The starting design is a nanobody modelled against the protein component of ribonuclease P from Flavobacteriales.

Target: MRYTLKKKESLKSKNYFDAIFAHGSSAKEFPIRAIYIEFNQENFSNTRIPSFSQVAFSVPKKRFKRAVDRNRIKRQLREAYRLNKHLLATPHAVIFVYLAKDEFPTVKVTKAMISLLVRVNEK

Starting nanobody, numbered sequentially: DVQLVESGGGVVQPGGSLRLSCVASGYPLKDLGMGWYRQAPGKEREKVAHILRDGNTFYADSAKGRFTISRDESKNTVYLQMNSLRPEDTAAYYCRAWNFADFEDYWGQGTLVTVSS

Modelled complex:
Amino acid sequence: MRYTLKKKESLKSKNYFDAIFAHGSSAKEFPIRAIYIEFNQENFSNTRIPSFSQVAFSVPKKRFKRAVDRNRIKRQLREAYRLNKHLLATPHAVIFVYLAKDEFPTVKVTKAMISLLVRVNEK
Amino acid sequence: DVQLVESGGGVVQPGGSLRLSCVASGYPLKDLGMGWYRQAPGKEREKVAHILRDGNTFYADSAKGRFTISRDESKNTVYLQMNSLRPEDTAAYYCRAWNFADFEDYWGQGTLVTVSS
Repeated sequence: MRYTLKKKESLKSKNYFDAIFAHGSSAKEFPIRAIYIEFNQENFSNTRIPSFSQVAFSVPKKRFKRAVDRNRIKRQLREAYRLNKHLLATPHAVIFVYLAKDEFPTVKVTKAMISLLVRVNEK
Repeated sequence: DVQLVESGGGVVQPGGSLRLSCVASGYPLKDLGMGWYRQAPGKEREKVAHILRDGNTFYADSAKGRFTISRDESKNTVYLQMNSLRPEDTAAYYCRAWNFADFEDYWGQGTLVTVSS
């Protein structure tokens, strides 16, 4: 089964980041926080609504000063999402933020990602 | 590394006005989402107003028509003008910054507003 992460699924729109800040919801499953908003007409009236979820992954420089470490953790987050993105029933804009100051095993990152995707769906 | 310092709180009579200020340091205001929140005793912190990087504003229903959020980029400061104050506006008011580079929230220590006759 193919679980690809396309360029269209990358959250890059300034307007979508602003919408998440202004009206988004938050959920936390340590070591990950999700900050998100559903793509629907209530949240984005008078605009075209994406048919795919769009996601961004953040590993704050404050917690990990070396780029190689941040990129490794971003890859963990991206892979965990890629393999489990089917758990989102409707398109969302989601920012996944890594909360820990230490690197976690991929198994724990994936478990947290699955839990977050289920919780994002429930609202 | 954003630091926020609120000021302008105090005691005011019903119907009065106050202007809250929030000075941001460590990051340019133009690159931050900014907002005001409040927390009354025994209640959860609630959104009052947001101002986006493009200047668009959003208000909670309880603030619409009475409160105005604005910013002055030259002073790296966000304001909340509060008019027609009511006793139910009594709360600690907190400034929030959202840094779009790391998606972290930053909060000030709060400034107390008391509306009492």

The binder's CDR2 lies along a target helix bearing Asp18, Phe21 and Ala22. Its CDR3 reaches from that helix to the target's Ile95, and pairs acidic side chains with the target's Arg33 and Arg63. All structures and binding effects here, however plausible, are computed rather than measured. Each trial alters the template, the best design so far.

## Trial 1: Positions 33 and 103

The variant with Gly33 to Arg and Phe103 to Tyr is predicted to behave as a severely compromised binder. It cannot be placed reliably on the target. Gly33 only grazes the target's Phe21, and arginine may not fit there. Phe103, which rests against the target's Phe17, Ser58 and Ile95, gains a hydroxyl.

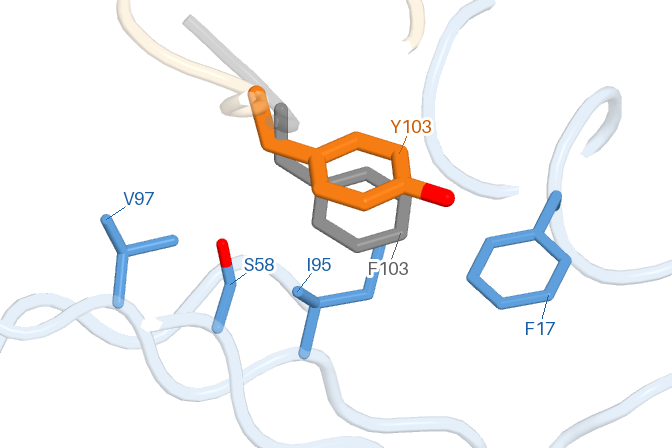
Phe103 to Tyr near target Phe17, Ser58 and Ile95, with the old side chain gray, the new orange and the target blue. The close-ups each come from a single predicted structure, whose polar contacts are dashed; the text counts only contacts that most of the models share.

## Trial 2: Positions 50, 53 and 96

In this model, His50 to Tyr, Arg53 to Tyr and Arg96 to Leu appear to leave the binder far worse at binding. No dependable complex emerges. His50 and Arg96 both touch the target's Phe21 in the template, and tyrosine cannot keep Arg53's salt bridge to the target's Asp18.

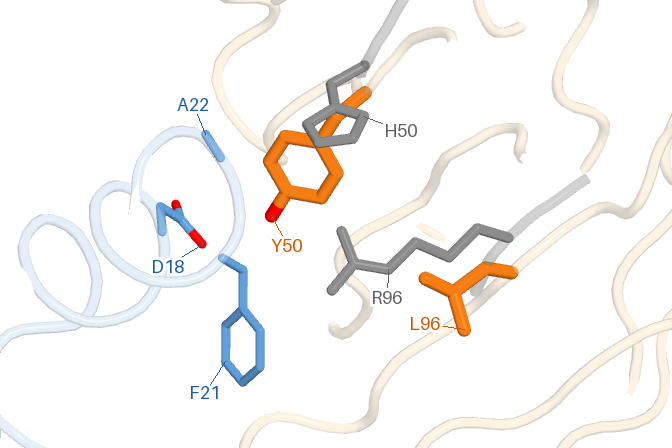
His50 to Tyr and Arg96 to Leu near target Asp18, Phe21 and Ala22.

## Trial 3: Positions 52, 100 and 103

The binder bearing Leu52 to Lys, Phe100 to Leu and Phe103 to Ile is expected to engage the target far less tightly than the template does. Its placement is uncertain. The original residues cover the target's Phe17, Phe21 and Ile95, a hydrophobic patch that may be poorly served by an added charge and smaller side chains.

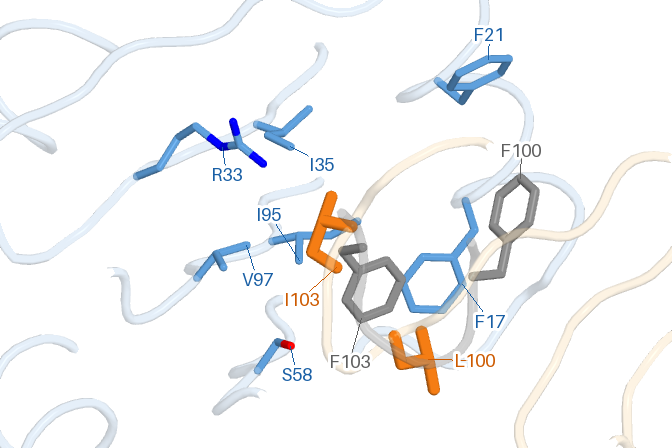
Phe103 to Ile and Phe100 to Leu near target Phe17, Phe21 and Ile95.

## Trial 4: Positions 58, 96 and 98

Phe58 to Gln, Arg96 to Ile and Trp98 to Ile leave a much weaker predicted binder, with no clear docking position. The changes remove one ring from the target's Ala22 and His23 and another from its Phe21 and Ile95, plausibly giving up too much contact surface.

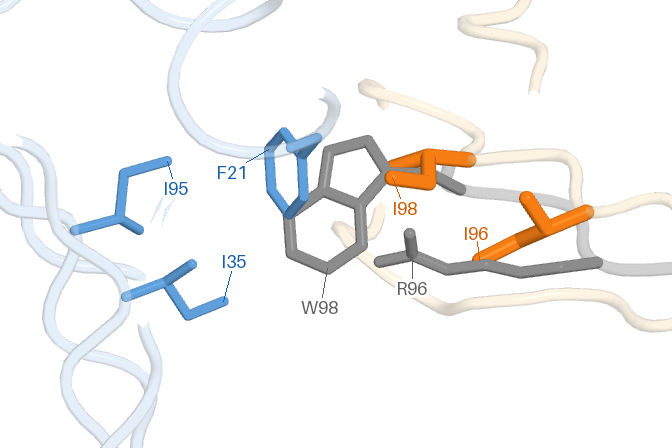
Trp98 to Ile and Arg96 to Ile near target Phe21, Ile35 and Ile95.

## Trial 5: Positions 100, 103 and 105

The variant with Phe100 to Tyr, Phe103 to Ile and Asp105 to Glu behaves as a compromised binder in the model. Its orientation is unresolved. Modest as they look, these changes disturb both rings beside the target's Phe17 and lengthen the acid paired with its Arg33.

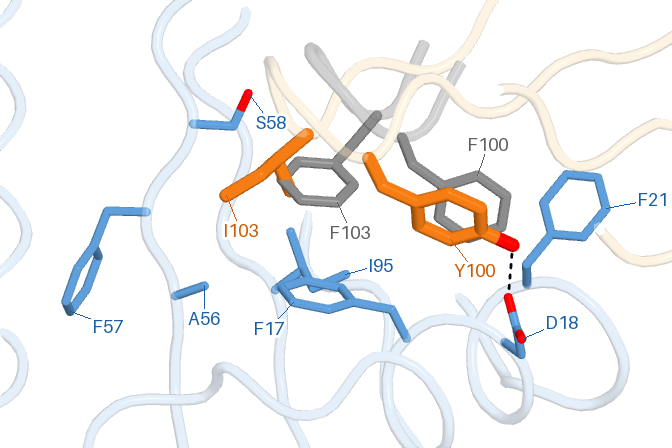
Phe103 to Ile and Phe100 to Tyr near target Phe17, Phe21 and Ile95.

## Trial 6: Positions 34 and 53

Met34 to Thr and Arg53 to Glu appear to make modelled binding far worse. The complex is poorly defined. Met34 has little target contact to lose. Glutamate at 53 could suit the target's Lys14, but may be repelled by its Asp18, the arginine's partner.

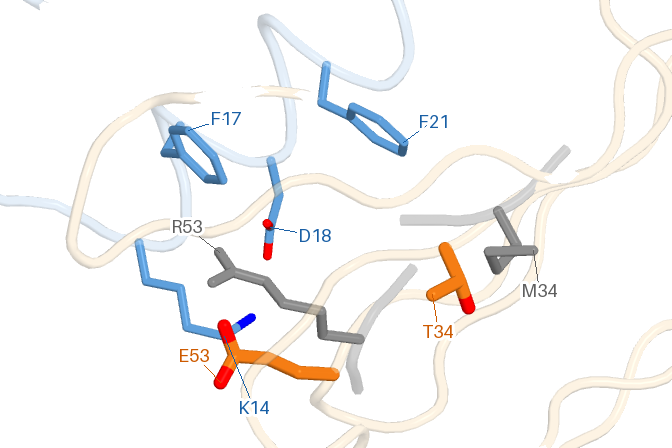
Arg53 to Glu and Met34 to Thr near target Lys14, Asp18 and Phe21.

## Trial 7: Positions 53 and 100

With Arg53 to Asp and Phe100 to Trp, the binder is predicted to hold the target far less tightly. No trustworthy arrangement results. An acid again replaces the partner of the target's Asp18, while tryptophan may crowd its Phe17 and Phe21.

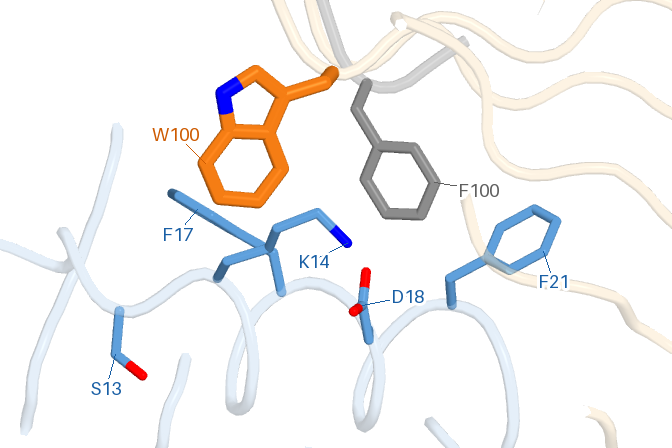
Phe100 to Trp near target Phe17, Asp18 and Phe21.

## Trial 8: Positions 98 and 100

Trp98 to Arg and Phe100 to Asn yield a stronger predicted binder, which becomes the template. The nanobody settles into a different position. Arg98 gives up tryptophan's contact with the target's Ile95 but hydrogen-bonds to the backbone of its Ile20 and Gly24. Both new residues still touch the target's Phe21, and the binder's Lys47 and His50 now reach the target's His23. These backbone bonds may be worth more than the lost aromatic bulk.

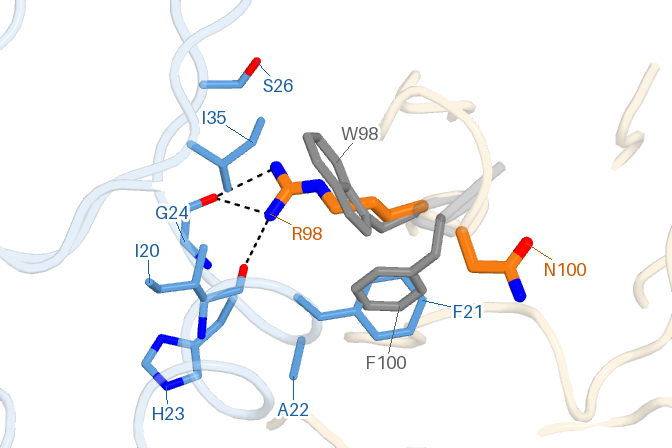
Trp98 to Arg and Phe100 to Asn near target Ile20, Phe21 and Gly24, with the old binder laid onto the variant's pose.

## Trial 9: Positions 96, 102 and 104

The variant with Arg96 to Met, Asp102 to Gln and Glu104 to Asp is computed to be a badly compromised binder. It finds no convincing fit. Methionine cannot reproduce Arg96's hydrogen bond to the target's Ala22 backbone, and glutamine lacks the charge Asp102 offers the target's Arg63. The acid facing the target's Arg33 also shortens.

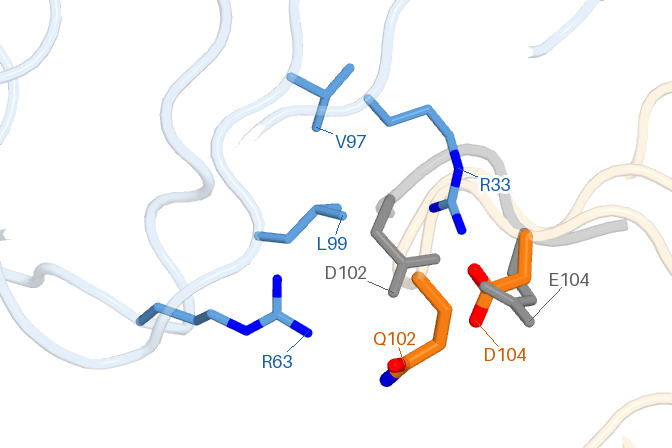
Asp102 to Gln and Glu104 to Asp near target Arg33 and Arg63, with the variant laid onto the earlier design's pose.

## Trial 10: Positions 54 and 101

In this model, Asp54 to Tyr and Ala101 to Glu leave the binder better at binding, and both carry forward. Alanine only brushes the target's Pro60 and Val97, whereas Glu101 forms a salt bridge with its Lys62. Tyr54 makes no lasting contact, surrendering a bridge to the target's Lys14 but removing a negative charge near its Asp18. Either change could account for the gain.

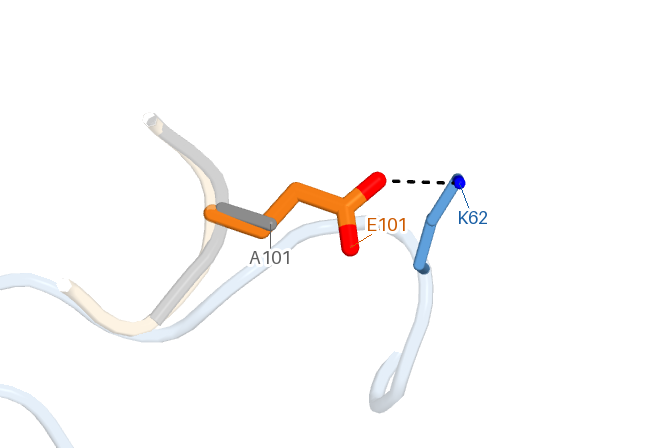
Ala101 to Glu beside target Lys62.

## Trial 11: Positions 56 and 100

The binder bearing Asn56 to Tyr and Asn100 to Tyr is expected to engage the target much less tightly. Where it sits is unclear. Asn56 hydrogen-bonds to the target's Asp18 and Asn100 lies against its Phe21; these sites may not accommodate rigid rings.

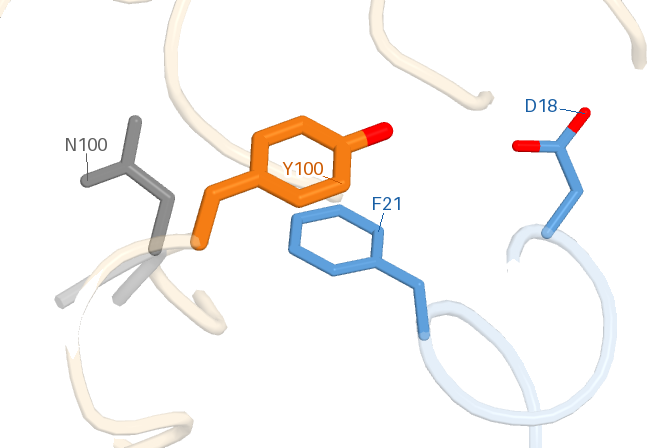
Asn100 to Tyr near target Asp18 and Phe21.

## Trial 12: Positions 29, 56 and 99

Leu29 to Ile, Asn56 to Arg and Asn99 to Asp make a stronger predicted binder, the next template. Arg56 turns a hydrogen bond with the target's Asp18 into a salt bridge and also bonds to its Asn15. This is the likeliest explanation, since position 29 stays clear of the target and 99 still only skims its Phe21. The binder's Asp102 loses a salt bridge to the target's Arg33.

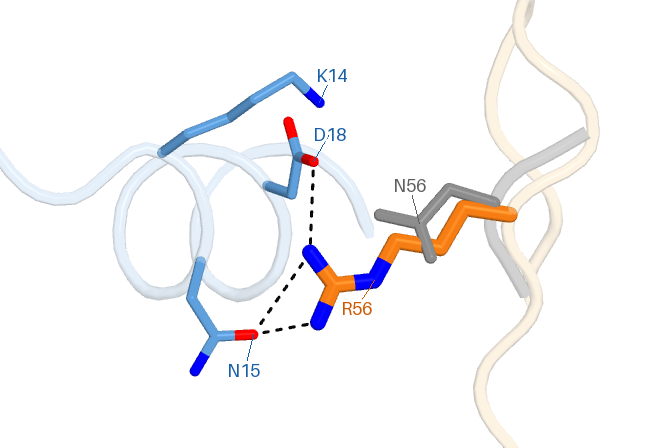
Asn56 to Arg near target Lys14, Asn15 and Asp18.

## Trial 13: Positions 58 and 105

The variant with Phe58 to Trp and Asp105 to Thr behaves as a heavily compromised binder in the model. Phenylalanine spans the target's Asp18, Ala19, Ala22 and His23, but tryptophan keeps only His23, suggesting a poor fit. The binder's Lys47 also loses its bond to that histidine's backbone. Position 105 gives up just a faint touch on the target's Ser26.

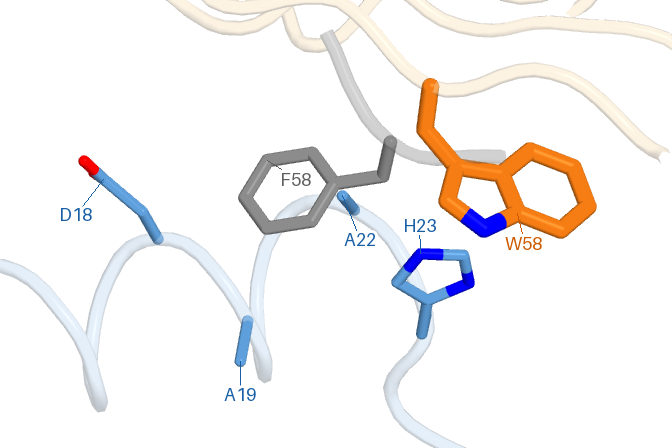
Phe58 to Trp near target Asp18, Ala19, Ala22 and His23.

## Trial 14: Positions 53, 98 and 99

Arg53 to Ala, Arg98 to Ser and Asp99 to Ser appear to leave predicted binding far worse. Ser98 still touches the target's Phe21 but loses the backbone bonds to its Ile20 and Gly24, and the nanobody moves. That loss probably matters most, as positions 53 and 99 have only marginal contact in this template.

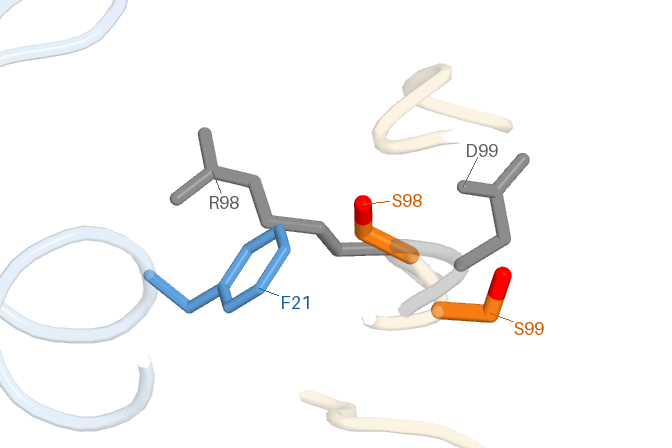
Arg98 to Ser and Asp99 to Ser near target Phe21, with the old binder laid onto the variant's pose.

## Trial 15: Positions 103 and 104

With Phe103 to Tyr and Glu104 to Asp, the binder is predicted to engage the target about as tightly as the template, which is retained. Tyr103 keeps the target's Phe21, Ile35 and Ile95 and adds Val97, while Asp104 preserves the bridge to its Arg33. The binder's Glu101 loses some contact with the target's Lys62. Both changes appeared in poorer variants earlier, so context evidently matters.

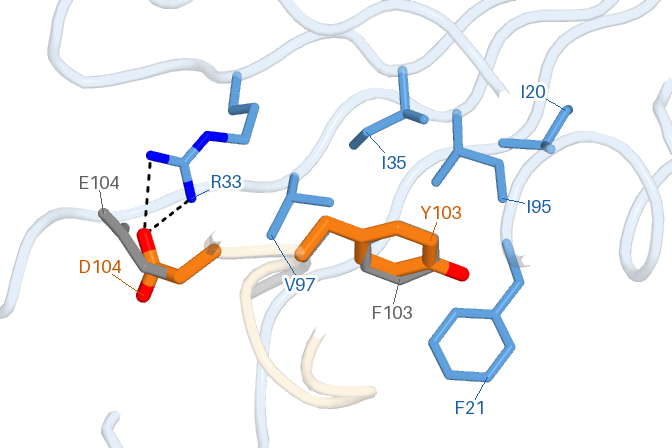
Phe103 to Tyr and Glu104 to Asp near target Phe21, Arg33, Ile35, Ile95 and Val97.

## Trial 16: Positions 52 and 96

Leu52 to Asp and Arg96 to Phe leave a far weaker predicted binder. Neither new residue holds onto the target. Leucine's contacts with the target's Asp18, Phe21 and Ala22 vanish, perhaps through charge repulsion, and phenylalanine cannot donate arginine's hydrogen bond to that Ala22 backbone.

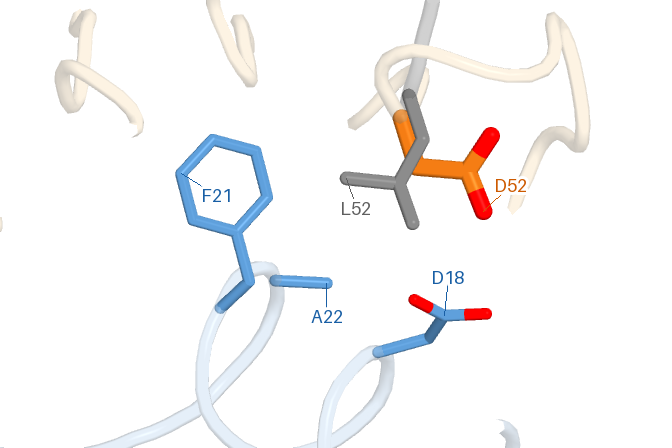
Leu52 to Asp near target Asp18, Phe21 and Ala22.

## Trial 17: Positions 52 and 103

The variant with Leu52 to Phe and Phe103 to Met is modelled as a severely compromised binder. Phe52 loses the target's Phe21 and Met103 its Ile95, while the binder's hydrogen bonds to the target's Asn15 and His23 backbone lapse. Shape seems to matter here as well as hydrophobicity.

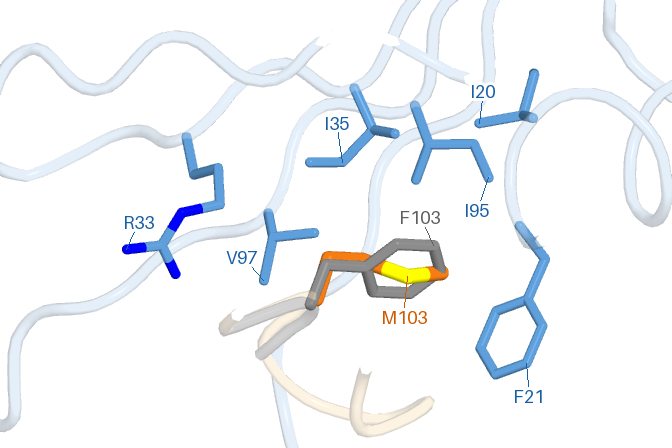
Phe103 to Met near target Phe21, Ile35 and Ile95.

## What the target favors

The best design is the template from trial 12, which includes the changes of trials 8 and 10. It is predicted to bind far better than the start, with a confidently modelled interface.

Final nanobody: DVQLVESGGGVVQPGGSLRLSCVASGYPIKDLGMGWYRQAPGKEREKVAHILRYGRTFYADSAKGRFTISRDESKNTVYLQMNSLRPEDTAAYYCRARDNEDFEDYWGQGTLVTVSS

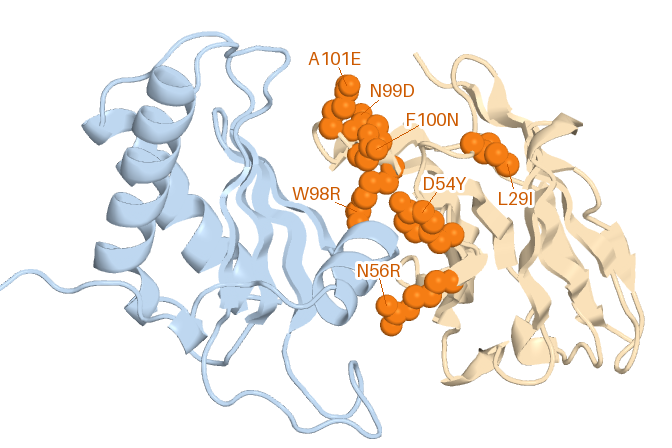
The whole final complex, target pale blue and binder pale orange, with side chains that differ from the start as orange spheres.

The predictions favor hydrophobic side chains of the right shape: Leu52 and Phe58 along the target's helix, and phenylalanine or tyrosine at 103 against its Phe21, Ile35 and Ile95. They favor long hydrogen-bond donors, the binder's Lys47, Arg96 and Arg98, facing the target backbone between Ile20 and Gly24, with a small polar Asn100 nearby. Charges are best matched, with Arg56 opposite the target's Asp18, and acids at 101, 102 and 104 opposite its Lys62, Arg63 and Arg33.

The predictions discourage charged or larger residues at 52, tryptophan at 58, hydrophobic replacements at 96, serine at 98, tyrosine or tryptophan at 100, and loss of the ring at 103. Because every change was tried alongside others, these preferences for individual positions remain inferences.